The surface that the binder covered was a mix of greasy and acidic: exposed phenylalanines and a tryptophan lay close to several aspartates, on helices and the loops beside them. It belonged to a carrier domain-containing protein from Actinomycetes. Carrier domains ferry chemical intermediates on a flexible arm attached to a conserved serine. The binder was an antibody Fv, a heavy-chain and a light-chain variable domain. All structures here were modelled, and every verdict on binding came from a computed estimate of the interface, not from an experiment.

Target: MDRTIHAQVLDIVREALRLDDFDPAWDFFDLGADSLTVVRIVELVRDRCGADVWITDAFDAPDVDAFAELAATRGPAADGNSAPAPVDAP

Starting binder, heavy chain then light chain: VH: QVQLQESGPGLVAPSQSLSITCTVSGFSLTSHRVNWVRQPPGKGLEWLGMISAGGRASYNSALKSRLSISKDNSKSQVFLKMNSLHTDDTARYYCARDQSMSLAYWGQGTTLTVSS VL: DIVLTQSPASLSASVGETVTITCRASGNLDFMVAWYQQKQGKSPQLLVYSASVLADGVPSRFSGSGSGTQYSLKINSLQPEDFGSYYCQHAEGYILTFGGGTKLEIK

Numbering ran sequentially along each chain as shown, not by an antibody numbering scheme.

In the starting model, heavy-chain R33 hydrogen-bonded to the backbone of target F59, and heavy-chain R56 formed a salt bridge with target D30 while lying against target W26. Heavy-chain S100 hydrogen-bonded to target D60, M101 covered target F59, and light-chain Y94 sat against target F29 and F59. Each mutant below was built on the running best and compared with it.

The first mutant carried three replacements: heavy-chain R to Y at position 33 (first CDR), light-chain S to N at position 50 (second CDR) and light-chain Y to S at position 94 (third CDR). R33 held the backbone of target F59; S50 only grazed target T56; Y94 touched target F29 and F59 and hydrogen-bonded to the F29 backbone. The mutant ranked far worse, and the starting design remained the running best. The model gave no trustworthy placement, so the new contacts are unknown. Losing arginine's hydrogen bond to F59 may have contributed, but the three changes came together and the blame can't be divided.

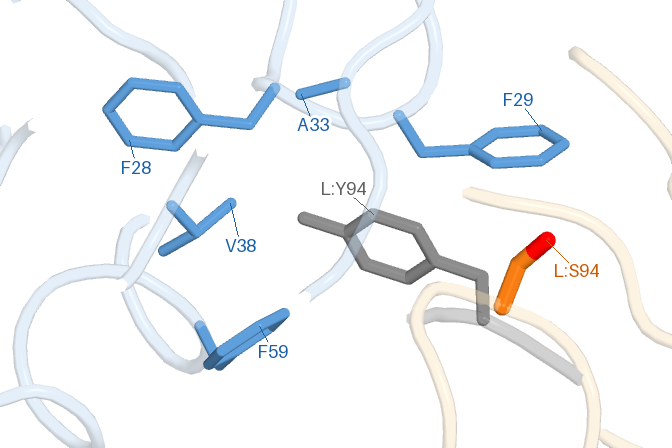
Light-chain Y to S at position 94, old side chain gray and new one orange, laid onto the earlier design's pose beside target F28, F29, A33, V38 and F59 in blue. The close-ups each come from a single predicted structure, whose polar contacts are dashed; a bond that most other predictions lack is treated as absent in the text.

The next mutant again had heavy-chain R to Y at position 33, now with heavy-chain Q to N at position 99 (third CDR) and light-chain S to W at position 50. Q99 had made only slight contact with target D60, and S50 slight contact with T56. Predicted affinity decreased by a large margin, so the running best stood. Once more the pose was too uncertain to read. The replacement shared with the previous mutant was the loss of R33, which is suggestive, though not proof.

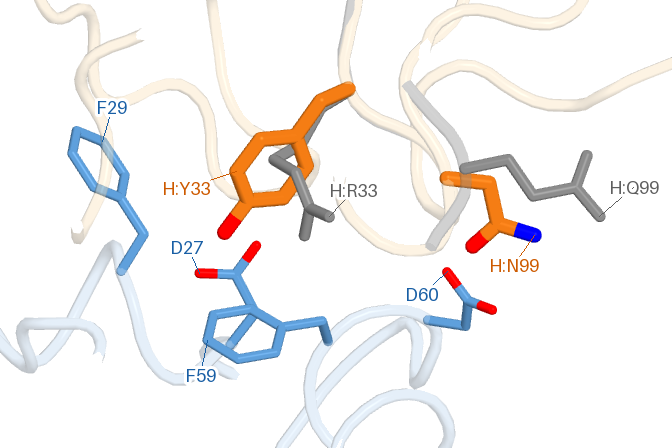
Heavy-chain R to Y at position 33 and Q to N at position 99, laid onto the earlier design's pose, with target D27, F29, F59 and D60.

Next came heavy-chain S to H at position 100 (third CDR), light-chain M to L at position 32 (first CDR) and light-chain Y to I at position 94. S100 packed on target T56 and hydrogen-bonded to D60 through both side chain and backbone; M32 made only a light touch on target I55; Y94 had the contacts described above. This mutant was strongly favored by the calculation and became the running best. H100 kept the old contacts and added a hydrogen bond to target D88, L32 packed on target S35 and F59, and I94 kept only its packing on F29. Light-chain Y49, itself unchanged, gained a hydrogen bond to D88. A likely reason is that histidine, polar and able to carry positive charge, suited the acidic surroundings, but the three replacements were not separated.

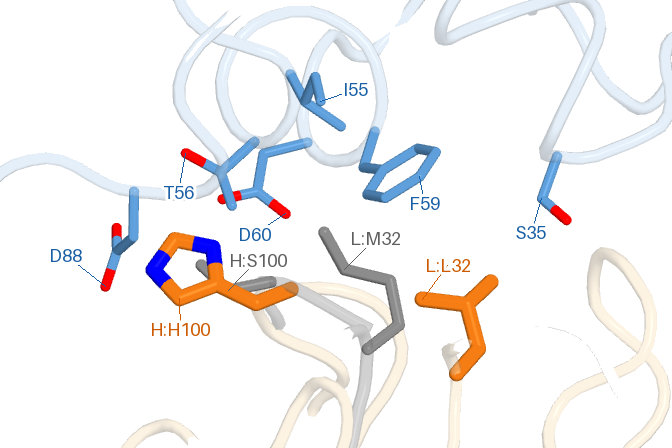
Heavy-chain S to H at position 100 and light-chain M to L at position 32, with target S35, I55, T56, F59, D60 and D88.

A single replacement followed: light-chain L to P at position 32. L32 had been packing on target S35 and F59. The change was predicted to be very harmful, and the running best was kept. No reliable pose emerged. Proline is rigid and restricts the backbone, so it may have disturbed the loop, although the model can't confirm this.

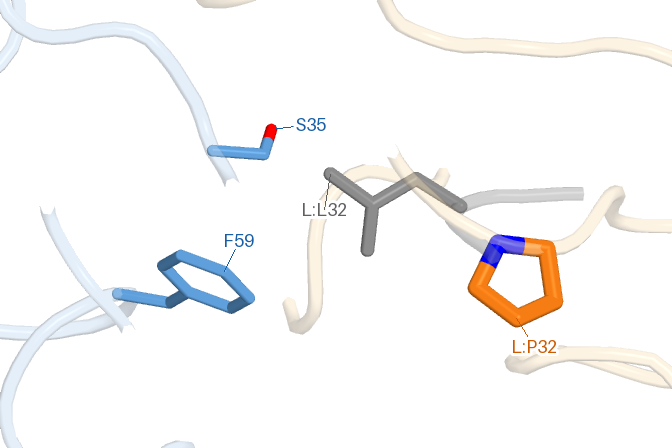
Light-chain L to P at position 32, with target S35 and F59.

Another single replacement tested heavy-chain R to H at position 33. In the running best, R33 still hydrogen-bonded to the backbone of F59 and also formed a salt bridge with target D27. The histidine mutant ranked far worse and was not carried forward. Its contacts could not be assigned with confidence. Because nothing else changed, this result points to position 33 itself: the shorter histidine probably could not replace arginine's long, charged side chain.

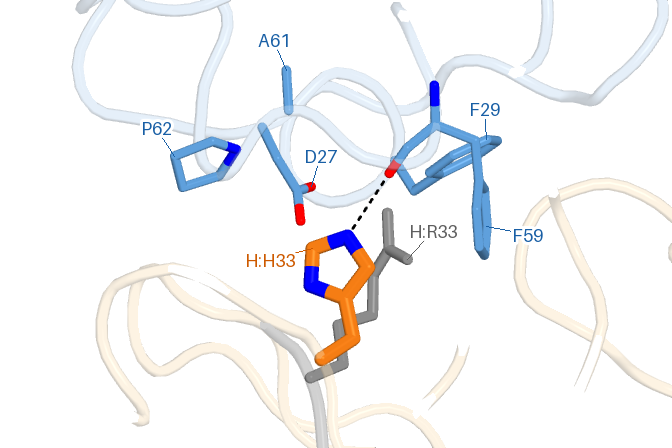
Heavy-chain R to H at position 33, with target D27, F29, F59, A61 and P62.

Three replacements then came together: heavy-chain R to S at position 33, heavy-chain R to M at position 56 (second CDR) and light-chain V to T at position 53 (second CDR). R56 hydrogen-bonded to the backbone of target A25, packed on W26 and D30, and formed a salt bridge with D30. V53 came only marginally near target D88. The calculation strongly disfavored the mutant, leaving the running best in place. The interface could not be modelled reliably. Two positive charges had been removed opposite target acids, a plausible cause, but the individual shares are unknown.

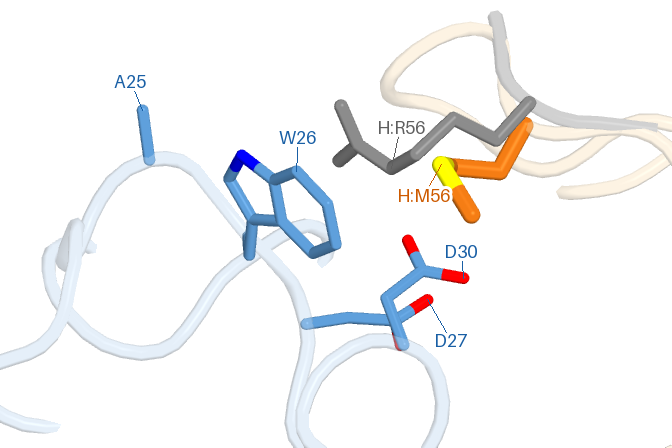
Heavy-chain R to M at position 56, laid onto the earlier design's pose, with target A25, W26, D27 and D30.

The next mutant isolated position 56, with heavy-chain R to Y. The arginine's contacts were those just listed: the A25 backbone, W26 and the D30 salt bridge. Predicted affinity decreased sharply, and the running best did not change. The new side chain had no dependable position. Tyrosine could offer an aromatic ring to W26 but no positive charge to D30, and that missing charge is the likeliest explanation.

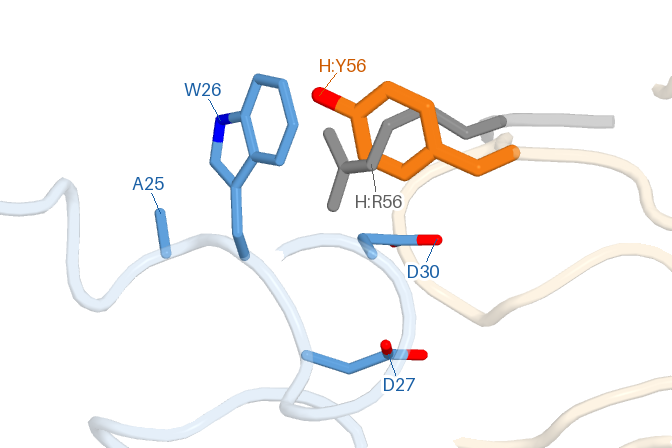
Heavy-chain R to Y at position 56, with target A25, W26, D27 and D30.

Heavy-chain S to N at position 52, also in the second CDR, was tried alone. S52 had come close to target D27 and D30 without making much of either. The replacement was predicted to be helpful, and this mutant became the running best. N52 hydrogen-bonded to both D27 and D30, while heavy-chain R33 gained packing on F29. Asparagine's larger polar side chain probably engaged the two acids better than serine did.

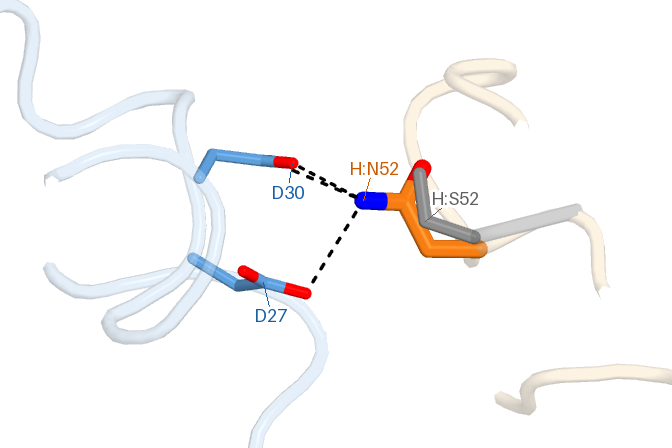
Heavy-chain S to N at position 52, with target D27 and D30.

The following mutant combined heavy-chain N to S at position 52, H to S at position 100 and M to Q at position 101 (third CDR). N52 held D27 and D30; H100 packed on T56 and hydrogen-bonded to D60; M101 packed on F29 and F59. The result ranked far worse, so the running best was retained. S52 kept its hydrogen bond to D30 but lost D27, S100 lost its packing on T56, and Q101 lost F29. Light-chain F31 also lost its packing on target V39 and F59. Less nonpolar cover over the greasy part of the patch may explain much of the drop, but no single replacement can be blamed.

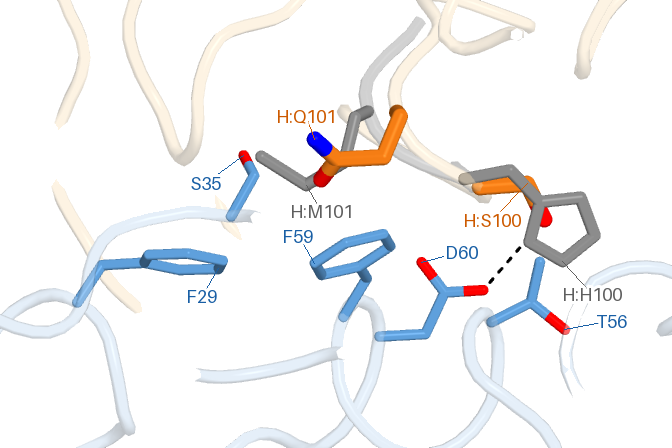
Heavy-chain M to Q at position 101 and H to S at position 100, with target F29, S35, T56, F59 and D60.

Light-chain L to V at position 32 came next, by itself. The leucine packed on target F59. The calculation saw essentially no difference, and the running best was left as it was. V32 packed on F59 too. Both side chains are nonpolar and branched, so the slightly smaller one was probably an adequate substitute.

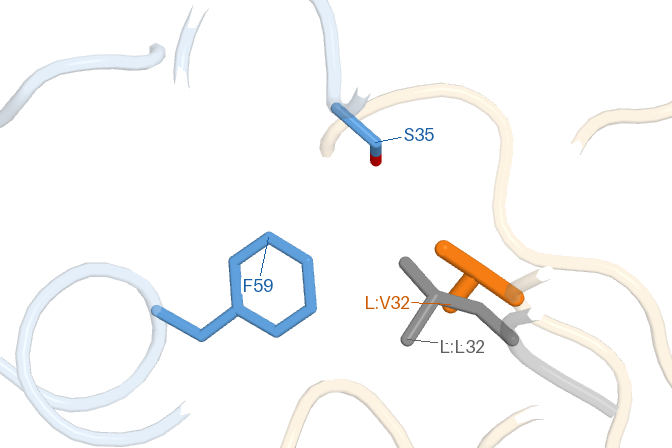
Light-chain L to V at position 32, with target S35 and F59.

Three light-chain replacements followed: V to E at position 53, I to H at position 94 and L to F at position 96 (third CDR). I94 packed on F29, while V53 and L96 had no steady contact with the target. This mutant ranked better and became the running best. H94 hydrogen-bonded to D27 and packed on F29 and D30, E53 packed on target P90, and F96 still made no steady contact. There were losses as well: heavy-chain R33 gave up its salt bridge with D27 and its packing on F29. In exchange, heavy-chain D98 no longer sat close to the like-charged D60. Histidine, both polar and aromatic, plausibly suited an acid beside a phenylalanine, though this mutant alone did not isolate it.

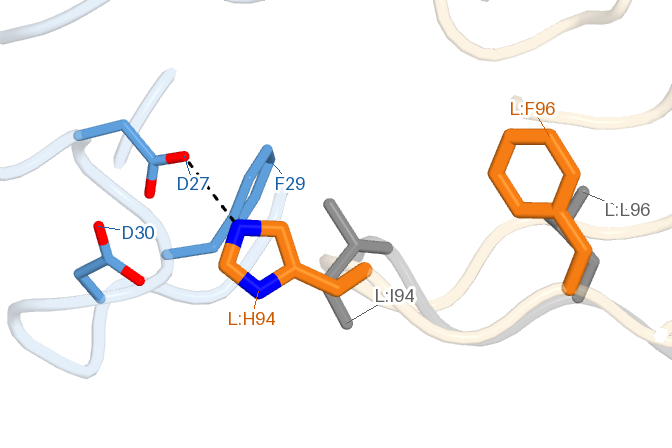
Light-chain I to H at position 94 and L to F at position 96, with target D27, F29 and D30.

Next, heavy-chain S to G at position 31 (first CDR) and R to F at position 56 were combined with light-chain L to I at position 32. S31 lightly touched target D60 and P62, R56 held the A25 backbone, W26 and D30, and L32 packed on S35 and F59. The mutant was predicted to be severely harmful, and the running best stayed. F56 still packed on W26 and D30, but the salt bridge and the hydrogen bond to A25 were gone. G31 touched the same residues as before, and I32 kept F59 but not S35. The lost charge at position 56 is the likeliest cause, in line with the tyrosine result there.

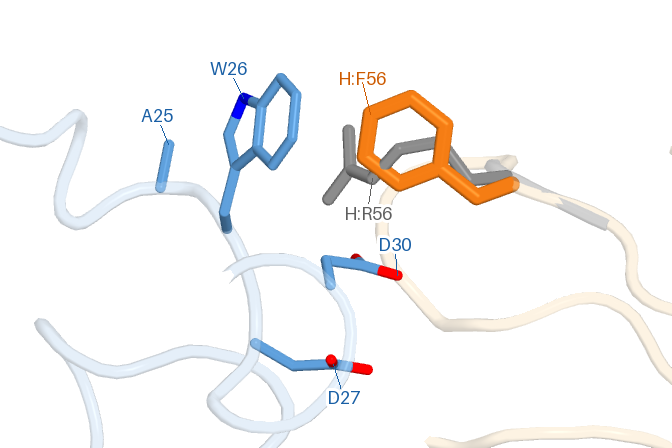
Heavy-chain R to F at position 56, with target A25, W26, D27 and D30.

Light-chain H to L at position 94 was then tested alone, against a histidine that hydrogen-bonded to D27 and packed on F29 and D30. It ranked worse, and the running best held. L94 packed on F29 only, and heavy-chain D98 was again close to D60. Leucine is nonpolar and could not hydrogen-bond to D27, which probably accounts for the decline.

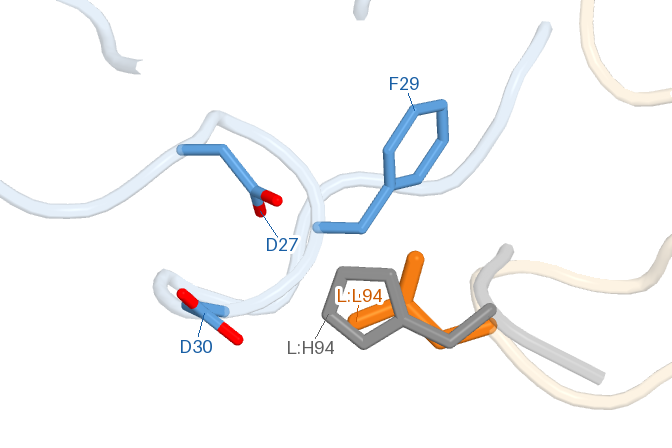
Light-chain H to L at position 94, with target D27, F29 and D30.

The next mutant joined heavy-chain T to Y at position 30 (first CDR) with light-chain Y to G at position 49 (framework) and G to D at position 93 (third CDR). T30 was only loosely in contact with target P62, G93 likewise with F29, and Y49 had no steady contact by this stage. Predicted affinity decreased greatly, and the running best was unchanged. No credible pose was available. D93 put a negative charge near an already acidic surface, a possible cause, but the other two changes may matter just as much.

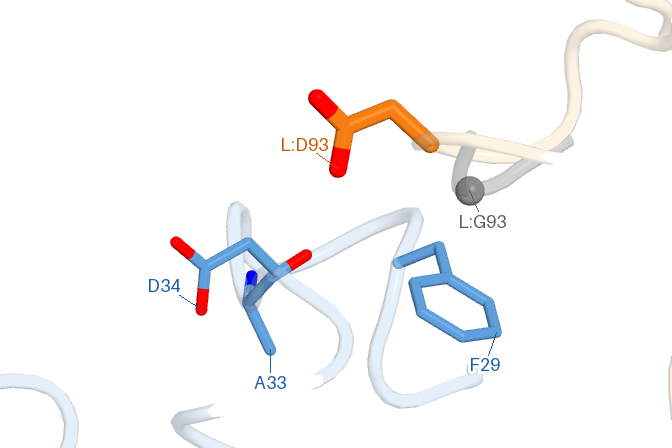
Light-chain G to D at position 93, laid onto the earlier design's pose, with target F29, A33 and D34.

Position 94 of the light chain was changed once more, from H to F. The histidine's contacts were again D27, F29 and D30. The phenylalanine was disfavored by the calculation, and the running best was not replaced. F94 packed on target F28, F29 and F59, and heavy-chain M50 gained packing on F29. Light-chain F31 shifted to I55, losing V39 and F59. Extra aromatic contact apparently did not make up for the lost hydrogen bond to D27.

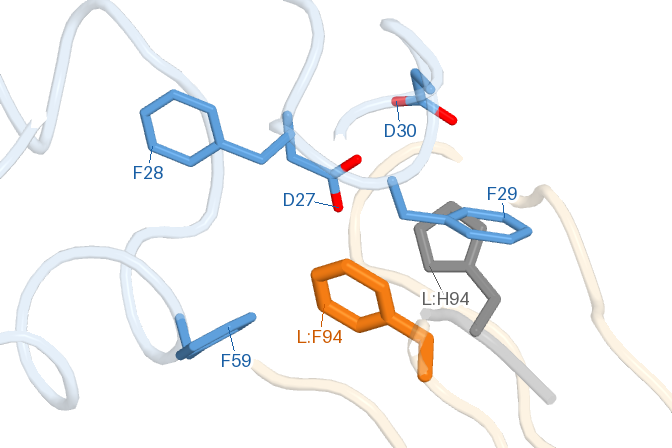
Light-chain H to F at position 94, with target D27, F28, F29, D30 and F59.

The overall best was therefore the mutant that introduced E53, H94 and F96 in the light chain. It also carried N52 and H100 in the heavy chain and L32 in the light chain, and it was predicted to be far better than the starting design.

Final binder, heavy chain then light chain: VH: QVQLQESGPGLVAPSQSLSITCTVSGFSLTSHRVNWVRQPPGKGLEWLGMINAGGRASYNSALKSRLSISKDNSKSQVFLKMNSLHTDDTARYYCARDQHMSLAYWGQGTTLTVSS VL: DIVLTQSPASLSASVGETVTITCRASGNLDFLVAWYQQKQGKSPQLLVYSASELADGVPSRFSGSGSGTQYSLKINSLQPEDFGSYYCQHAEGHIFTFGGGTKLEIK

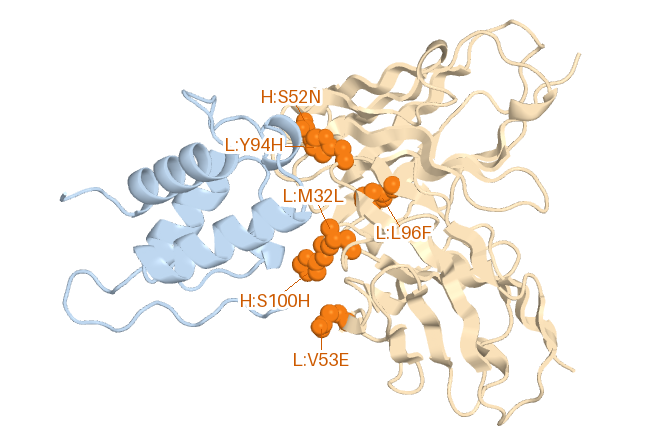
The whole final complex, target pale blue and binder pale orange, with the side chains that differ from the start shown as orange spheres.

What did this target want from a binder? The predictions favored positive charge and hydrogen bonding toward its acids, with nonpolar cover over its phenylalanines. In the heavy chain, arginine was the preferred residue at positions 33 and 56: histidine alone at 33 and tyrosine alone at 56 were each strongly disfavored, and every other mutant that replaced either arginine also fell far behind. At position 52, asparagine was favored over serine for its reach to D27 and D30. Histidine at 100 and methionine at 101 looked useful against D60 and the phenylalanines, but neither was tested alone.

In the light chain, position 32 needed a modest nonpolar side chain: leucine and valine ranked alike, while proline was best avoided. Position 94 favored histidine, which served D27 and F29 together, over purely nonpolar leucine or phenylalanine. The value of E53 and F96 remains unresolved, because they arrived together with H94. The predictions advise against giving up the arginines for aromatic rings, and against trading the hydrogen bond to D27 for more greasy contact. Added negative charge near the acidic patch also deserves caution, though that evidence came from a combined mutant.